# Side-chain replacements in a minibinder for an Emiliania huxleyi kinase domain-containing protein

The target is a protein kinase domain-containing protein from Emiliania huxleyi.

Target sequence: LTGMTGSLRYMAPEVALSQPYNHKAEVFSFTSLLYHMLSRRKPFEFMTPSVFLREACRGGNRPPLGKAWPAQLRGLVAAGWSAELAERPEFEAVVRALEAMPRE

Starting binder sequence: MDIFEAMEELAESAKDEGEVIYVFRLFAKMRRILERKAKKDEADKKEIKEALRRLYRILMRMVERYVDESEEEERKRQ

Predicted structure:
């Protein structure tokens, strides 16, 4: 997920806190990008770095999810932003959900 | 045409949510290809990481542009 380095708001909590991480960190970051697109707001946009680390990373706080979003994407954001690595979907499940979405 | 180039071209021209989501689908396909290459040791791990960074840069730039354009349209509705 280093392709998103320099953008603290997209880091998984464990990466931002310099803790051990695995492939599930990418799922979190991708979810944050989905949030940015769907909400038209940067994830955690009004948080300073210290507030982000305290509230989002340690505290688990997340922005509300839009009710009008495509249901598949809303579900992906909800699951992908889990603080627990095991609760985040595998990236393959994220890919399948995106591929299964109806075309315009 | 190179699939990276195709994704980049579509990302630069995507103008509504549906087109943006379509580019996310292309990202997903390319990510799966890179993961398979990493599992088979077909490419150096550093090369796989750089390719993934390129994909994310394309995606992030598209989202930022898409969001910025939406904000400009909102301002013009004064």
């Amino acid at each position: 997920l280093t392709g998103m380095t320099g953008s603290l708001r997209y880091m998984a909590p464990e990466v931002a806190l310099s803790q051990p991480y695995n492939h599930k960190a990418e799922v979190f970051s991708f979810t944050s990008l989905l949030y940015h697109m769907l909400s038209r707001r940067k994830p955690f946009e009004f948080m300073t770095p210290s507030v982000f680390l305290r509230e989002a990373c340690r505290g688990g706080n997340r922005p509300p999810l839009g009710k009008a979003w495509p249901a598949q994407l809303r579900g992906l954001v909800a699951a992908g932003w889990s603080a627990e690595l095991a609760e985040r979907p595998e990236f393959e499940a994220v890919v399948r959900a995106l591929e299964a979405m109806p075309r315009e | 045409m190179d699939i990276f180039e195709a994704m980049e071209e579509l990302a630069e021209s995507a103008k509504d949510e549906g087109e943006v989501i379509y580019v996310f689908r292309l990202f997903a396909k390319m990510r799966r290809i890179l993961e398979r290459k990493a599992k088979k040791d077909e490419a150096d791990k550093k090369e796989i990481k750089e390719a993934l960074r390129r994909l994310y840069r394309i995606l992030m730039r598209m989202v930022e542009r898409y969001v910025d354009e939406s904000e400009e349209e909102e301002r013009k509705r004064q």

All structures and outcomes described here are computed, and none has been measured.

## R32->I

R32, on the binder's second helix, forms salt bridges with target E92 and E99. Replacing it increases predicted affinity, and this variant becomes the template for further replacements. I32 lies against target F91 and E92. The salt bridges appear dispensable, and a compact side chain may fit here better than a long, positive one.

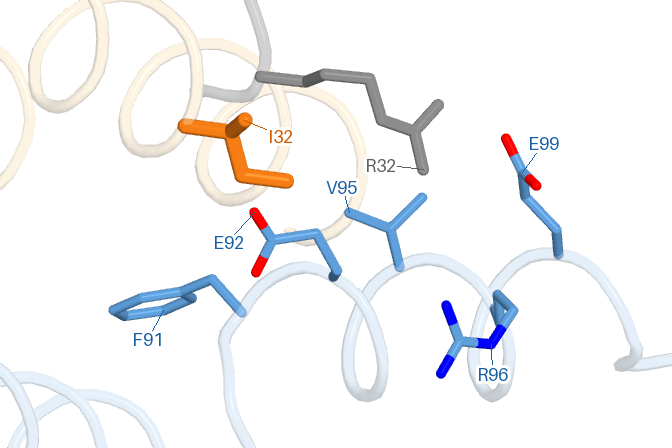
R32->I near target F91, E92 and E99, with the old side chain gray, the new one orange and target residues blue. Only one of the repeated predictions is pictured each time, with dashes for its possible hydrogen bonds; the discussion ignores those that don't recur across predictions.

## F27->M and V63->I

Binder F27 rests on target F30, while V63, on the third helix, meets target H36 and M37. Predicted binding is unchanged, so the template stays. I63 additionally reaches target L33, but M27 only grazes F30, so a gain and a loss may cancel.

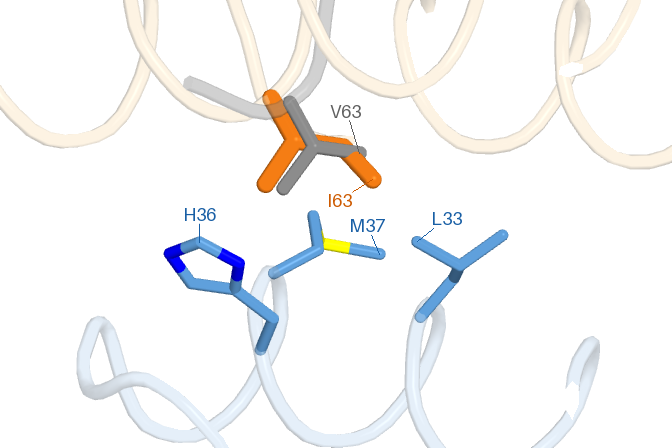
V63->I beside target L33, H36 and M37.

## Y66->F

Y66, on the third helix, contacts target M37. Removing its hydroxyl is predicted to be harmless but is not carried forward. F66 touches target M37 and R40, suggesting that the ring alone suffices.

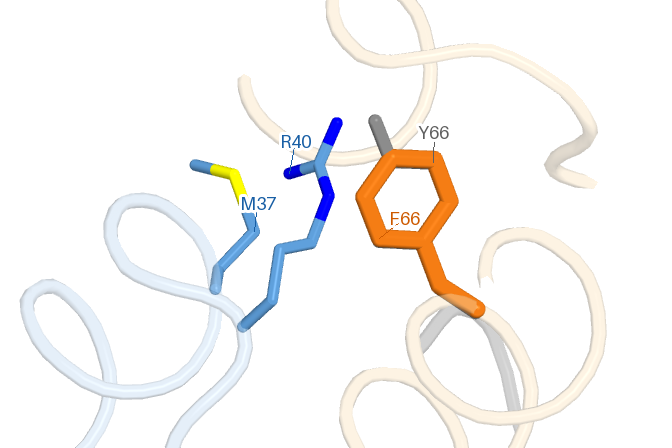
Y66->F beside target M37 and R40.

## R53->Y and E71->L

Both third-helix residues face target loops: R53 touches G3, and E71 brushes R40. The calculation has no preference, and the template stands. Y53 extends to target M4 and L71 settles against R40, but added contact with these possibly mobile loops seems worth little.

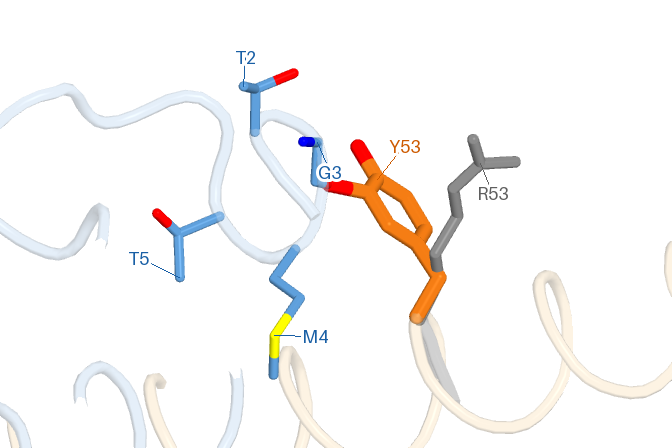
R53->Y near target T2, G3, M4 and T5.

## F27->W and A28->R

These second-helix neighbors both touch target F30. The variant is far less likely to bind, by the model, and is discarded. It cannot be placed reliably on the target, so its contacts are unknown. A larger ring could crowd this nonpolar surface, or arginine could bury a charge there, but neither replacement is tested alone.

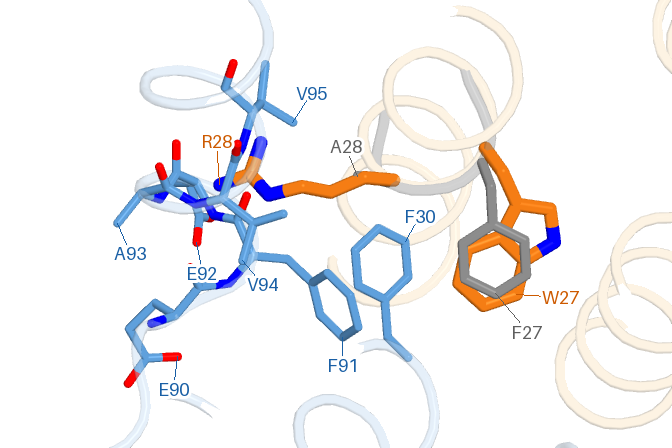
F27->W and A28->R, laid onto the template's pose, near target F30, F91, V94 and V95.

## L52->K and S70->Q

At opposite ends of the third helix's contact surface, L52 skims target E26 and S70 leans on target R40. Predicted binding is stronger, and both replacements enter the template. K52 forms a salt bridge with E26, Q70 hydrogen-bonds to R40, and binder F27 gains contact with target F91. Long polar side chains may suit these charged edges, although neither replacement can be credited individually.

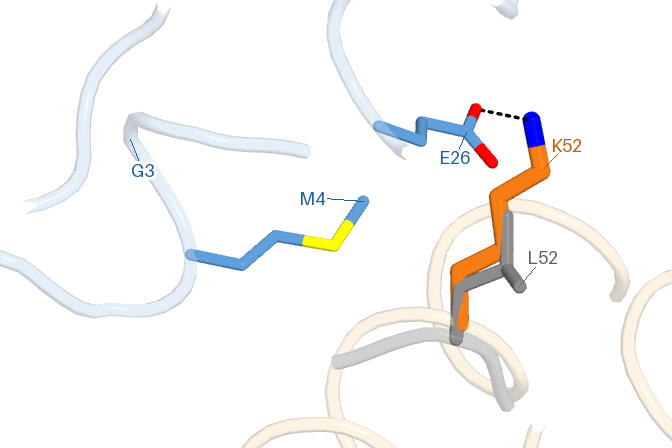
L52->K near target G3, M4 and E26.

## K52->E

This replacement reverses the charge of the lysine paired with target E26. Predicted affinity holds steady, and the template keeps K52. E52 sits near a like charge, and binder R31 also loses its salt bridge with E26. Charge pairing here therefore seems unlikely to explain the preceding gain.

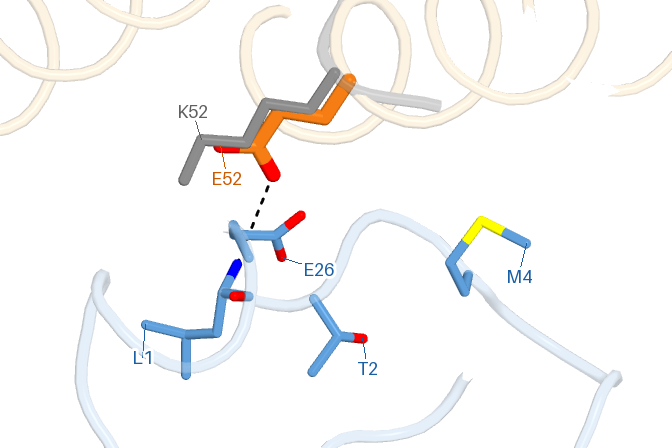
K52->E near target M4 and E26.

## E17->L and F24->I

On the second helix, E17 lightly touches target M37, L38 and P70, while F24 covers target F30, L33, L34 and M37. The pair is disfavored by the calculation and dropped. L17 meets M37, but I24 no longer reaches L33. Isoleucine probably fills this hydrophobic patch less well than a ring, though L17 may share the blame.

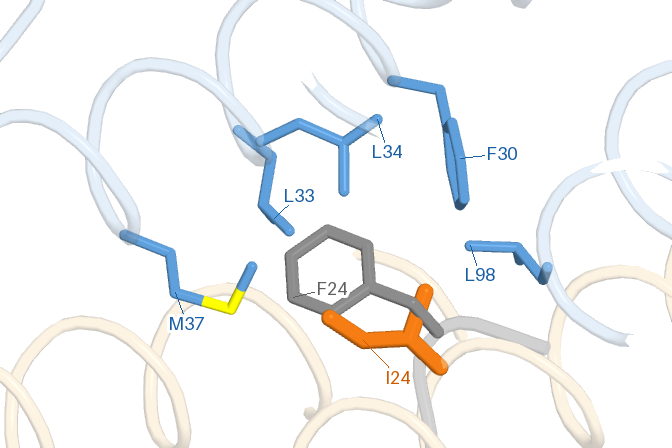
F24->I among target F30, L33, L34 and M37.

## G18->N, F24->M and A28->N

Binder G18 has no lasting target contact, F24 covers the hydrophobic patch, and A28 touches target F91. Predicted affinity decreases, leaving the template in place. N18 hydrogen-bonds to the backbone of target R103, but M24 loses target L33, and N28 puts an amide against target F30 and F91. Either the missing ring or that polar group in nonpolar surroundings could be responsible.

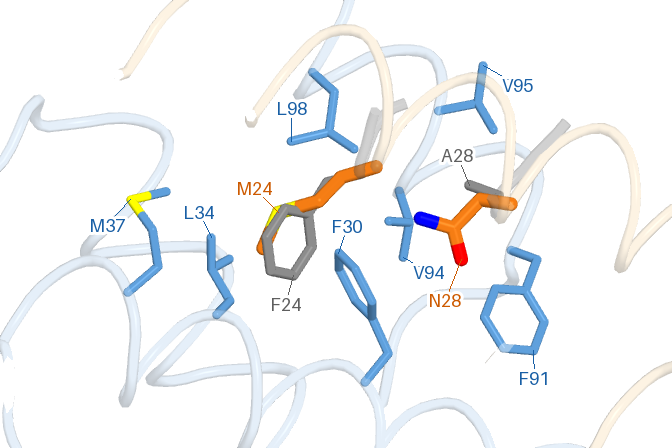
F24->M and A28->N near target F30, L34, M37 and F91.

## A28->L and E74->K

A28 touches target F91, and E74, late in the third helix, forms a salt bridge with target R40. The variant is about as likely to bind, by the model, and is not adopted. L28 reaches target F30, F91, V94 and V95, but binder F27 loses both aromatic partners and K74 leaves the interface. Leucine may simply take over space from its neighbor.

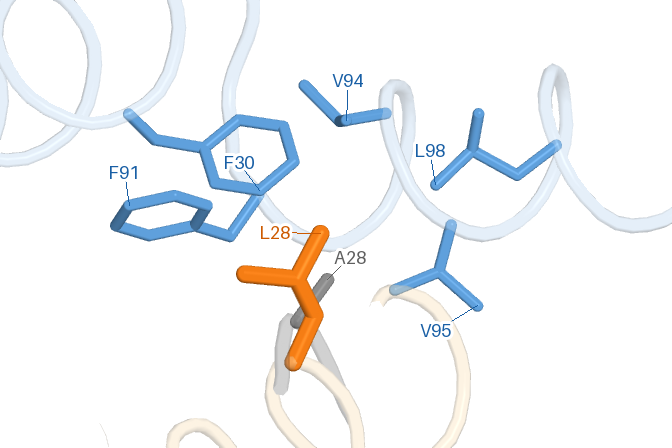
A28->L among target F30, F91, V94 and V95.

## R25->I

R25, on the second helix, lies along target L98 and E99, close to the like charge of R103. The replacement is predicted to be harmless, and the template is unchanged. I25 keeps the L98 and E99 contacts without the charge, so any repulsion was probably minor.

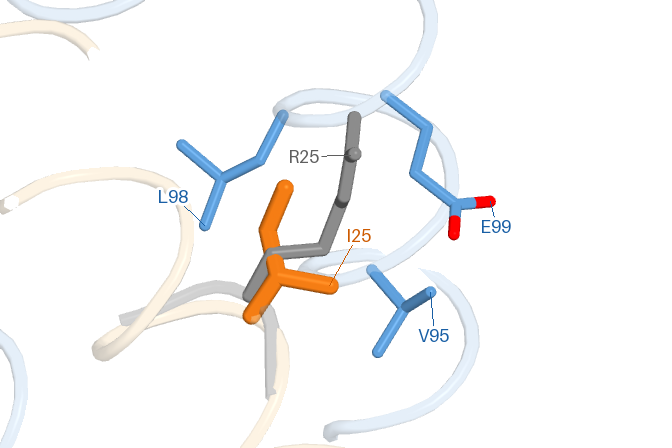
R25->I beside target V95, L98 and E99.

## I32->M

Binder I32 sits against target F91 and E92. With methionine, predicted binding is neither stronger nor weaker, so isoleucine remains. M32 touches only E92, implying that this position need not reach F91.

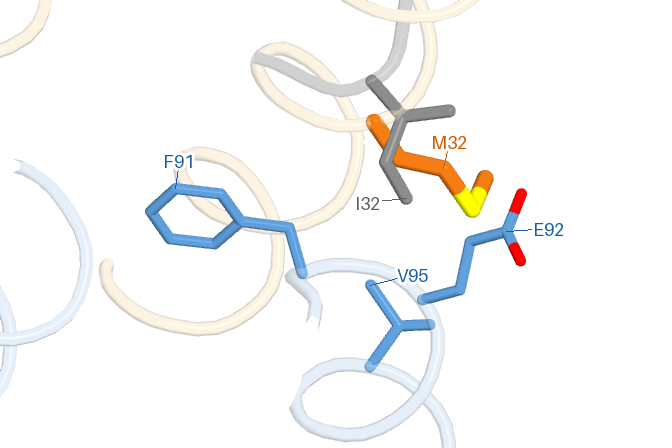
I32->M near target F91, E92 and V95.

## I32->E, R53->N and E64->P

I32 contacts target F91 and E92, while R53 and E64, on the third helix, graze target M4 and H36 respectively. Predicted affinity stays level, and the template is retained. N53 brushes target L1, P64 meets H36, and E32 sits beside the like-charged E92. Binder Q70 also loses its hydrogen bond to target R40. The contacts do not explain why an unfavorable charge and a helical proline are tolerated.

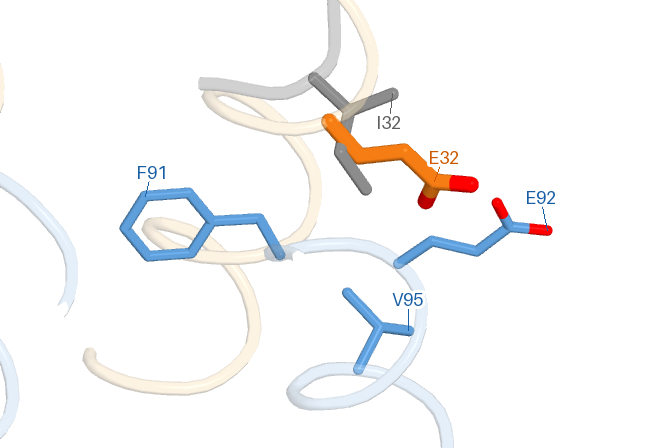
I32->E near target F91, E92 and V95.

## I32->K, V67->E and Q70->Y

Besides I32 at target F91 and E92, this variant alters V67, which touches target H36 and R40, and Q70, which hydrogen-bonds to R40. Predicted binding is much weaker, and all three are rejected. K32 keeps only E92, and Y70 touches R40 without the hydrogen bond. E67 hydrogen-bonds to H36 and contacts target K42, but approaches the negative target E45, while binder V63 loses target M37. Similar losses at 32 and 70 were tolerated before, making E67 a plausible but unproven cause.

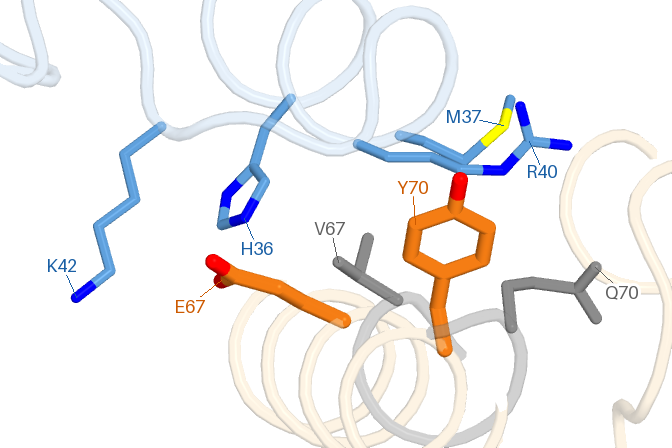
V67->E and Q70->Y near target H36, M37, R40 and K42.

## F24->L

F24, which spans target F30, L33, L34 and M37, is now replaced alone. Leucine is predicted to be harmful, so phenylalanine stays. L24 retains only F30. Together with the isoleucine and methionine variants, this suggests that the patch needs the breadth of a ring as well as hydrophobicity.

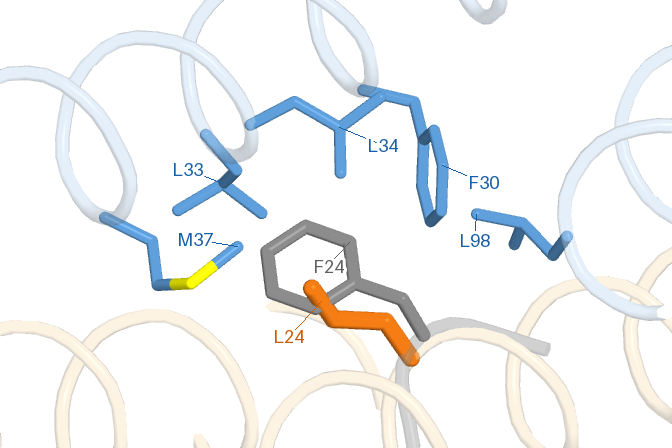
F24->L among target F30, L33, L34 and M37.

## Y56->L and Y66->Q

On the third helix, Y56 touches target L1, S29 and L33 and hydrogen-bonds to the E26 backbone, while Y66 rests on target M37. The calculation disfavors this variant, and it is set aside. Q66 still meets M37, whereas L56 reaches only target M4. Lost coverage at 56 is the likelier cause, though the replacements are not separated.

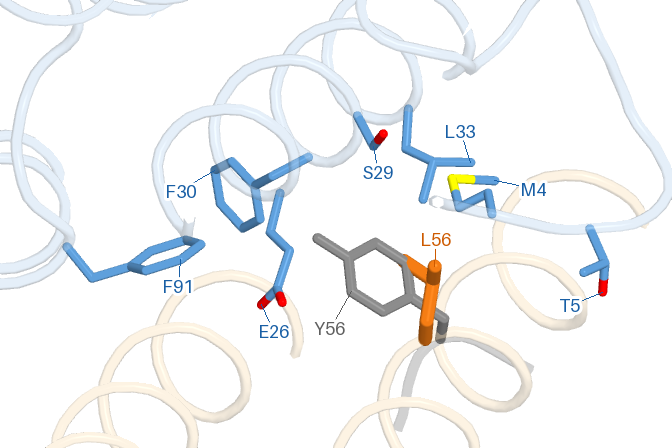
Y56->L near target M4, E26, S29 and L33.

## F27->Y, R31->M and E35->R

Along the second helix, F27 contacts target F30 and F91, R31 touches F91 and forms a salt bridge with target E26, and E35 has no stable partner. The combination is predicted to be helpful and becomes the template. Y27 keeps both aromatic contacts, M31 lies against target M4, E26 and F91, and R35 hydrogen-bonds to target H23. Broader nonpolar contact and the added polar one may both contribute, but their shares are unknown.

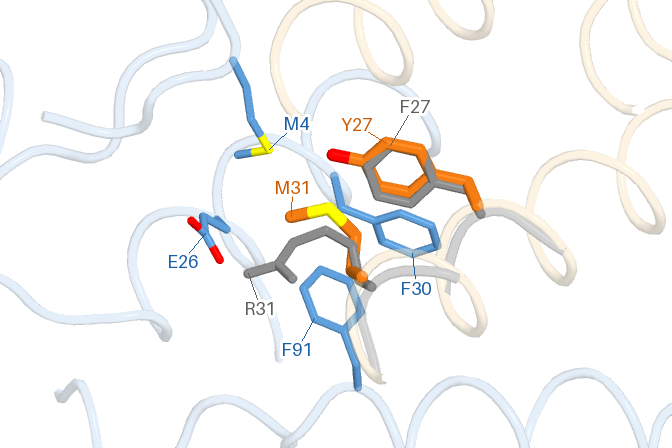
F27->Y and R31->M near target M4, E26, F30 and F91.

## The final design and the target's preferences

The last variant is the best overall, carrying F27->Y, R31->M, R32->I, E35->R, L52->K and S70->Q. Its predicted binding is much stronger than the starting design's, and its interface is modelled with confidence.

Final binder sequence: MDIFEAMEELAESAKDEGEVIYVFRLYAKMMIILRRKAKKDEADKKEIKEAKRRLYRILMRMVERYVDEQEEEERKRQ

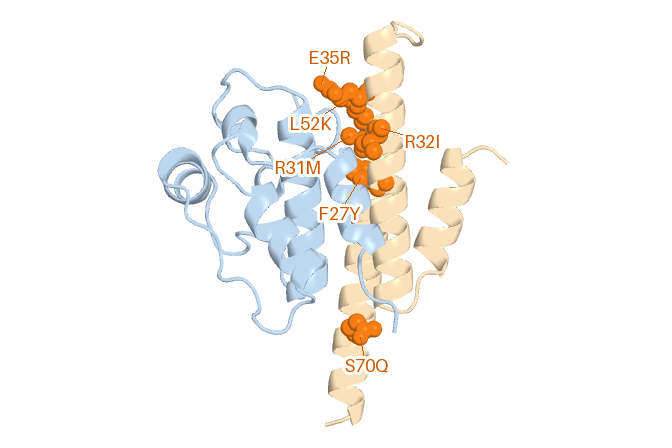
The final complex, with the target pale blue, the binder pale orange and side chains that differ from the start as orange spheres.

The predictions favor a hydrophobic center covering target F30, L33, L34 and M37. Phenylalanine at binder position 24 has the clearest support, flanked by nonpolar residues at 20, 59, 60 and 63. Tyrosine at 56 also appears valuable, while 66 accepts tyrosine or phenylalanine. Around target F91, the favored combination is tyrosine at 27, alanine at 28, methionine at 31 and isoleucine rather than arginine at 32.

At the edges, the best design places arginine at 35 by target H23, lysine at 52 by E26 and glutamine at 70 by R40, although individual salt bridges seem to matter little. The predictions argue against aliphatic side chains at 24, tryptophan at 27 with arginine at 28, and removing both rings at 56 and 66. They also caution against glutamate at 67 combined with lysine at 32 and tyrosine at 70.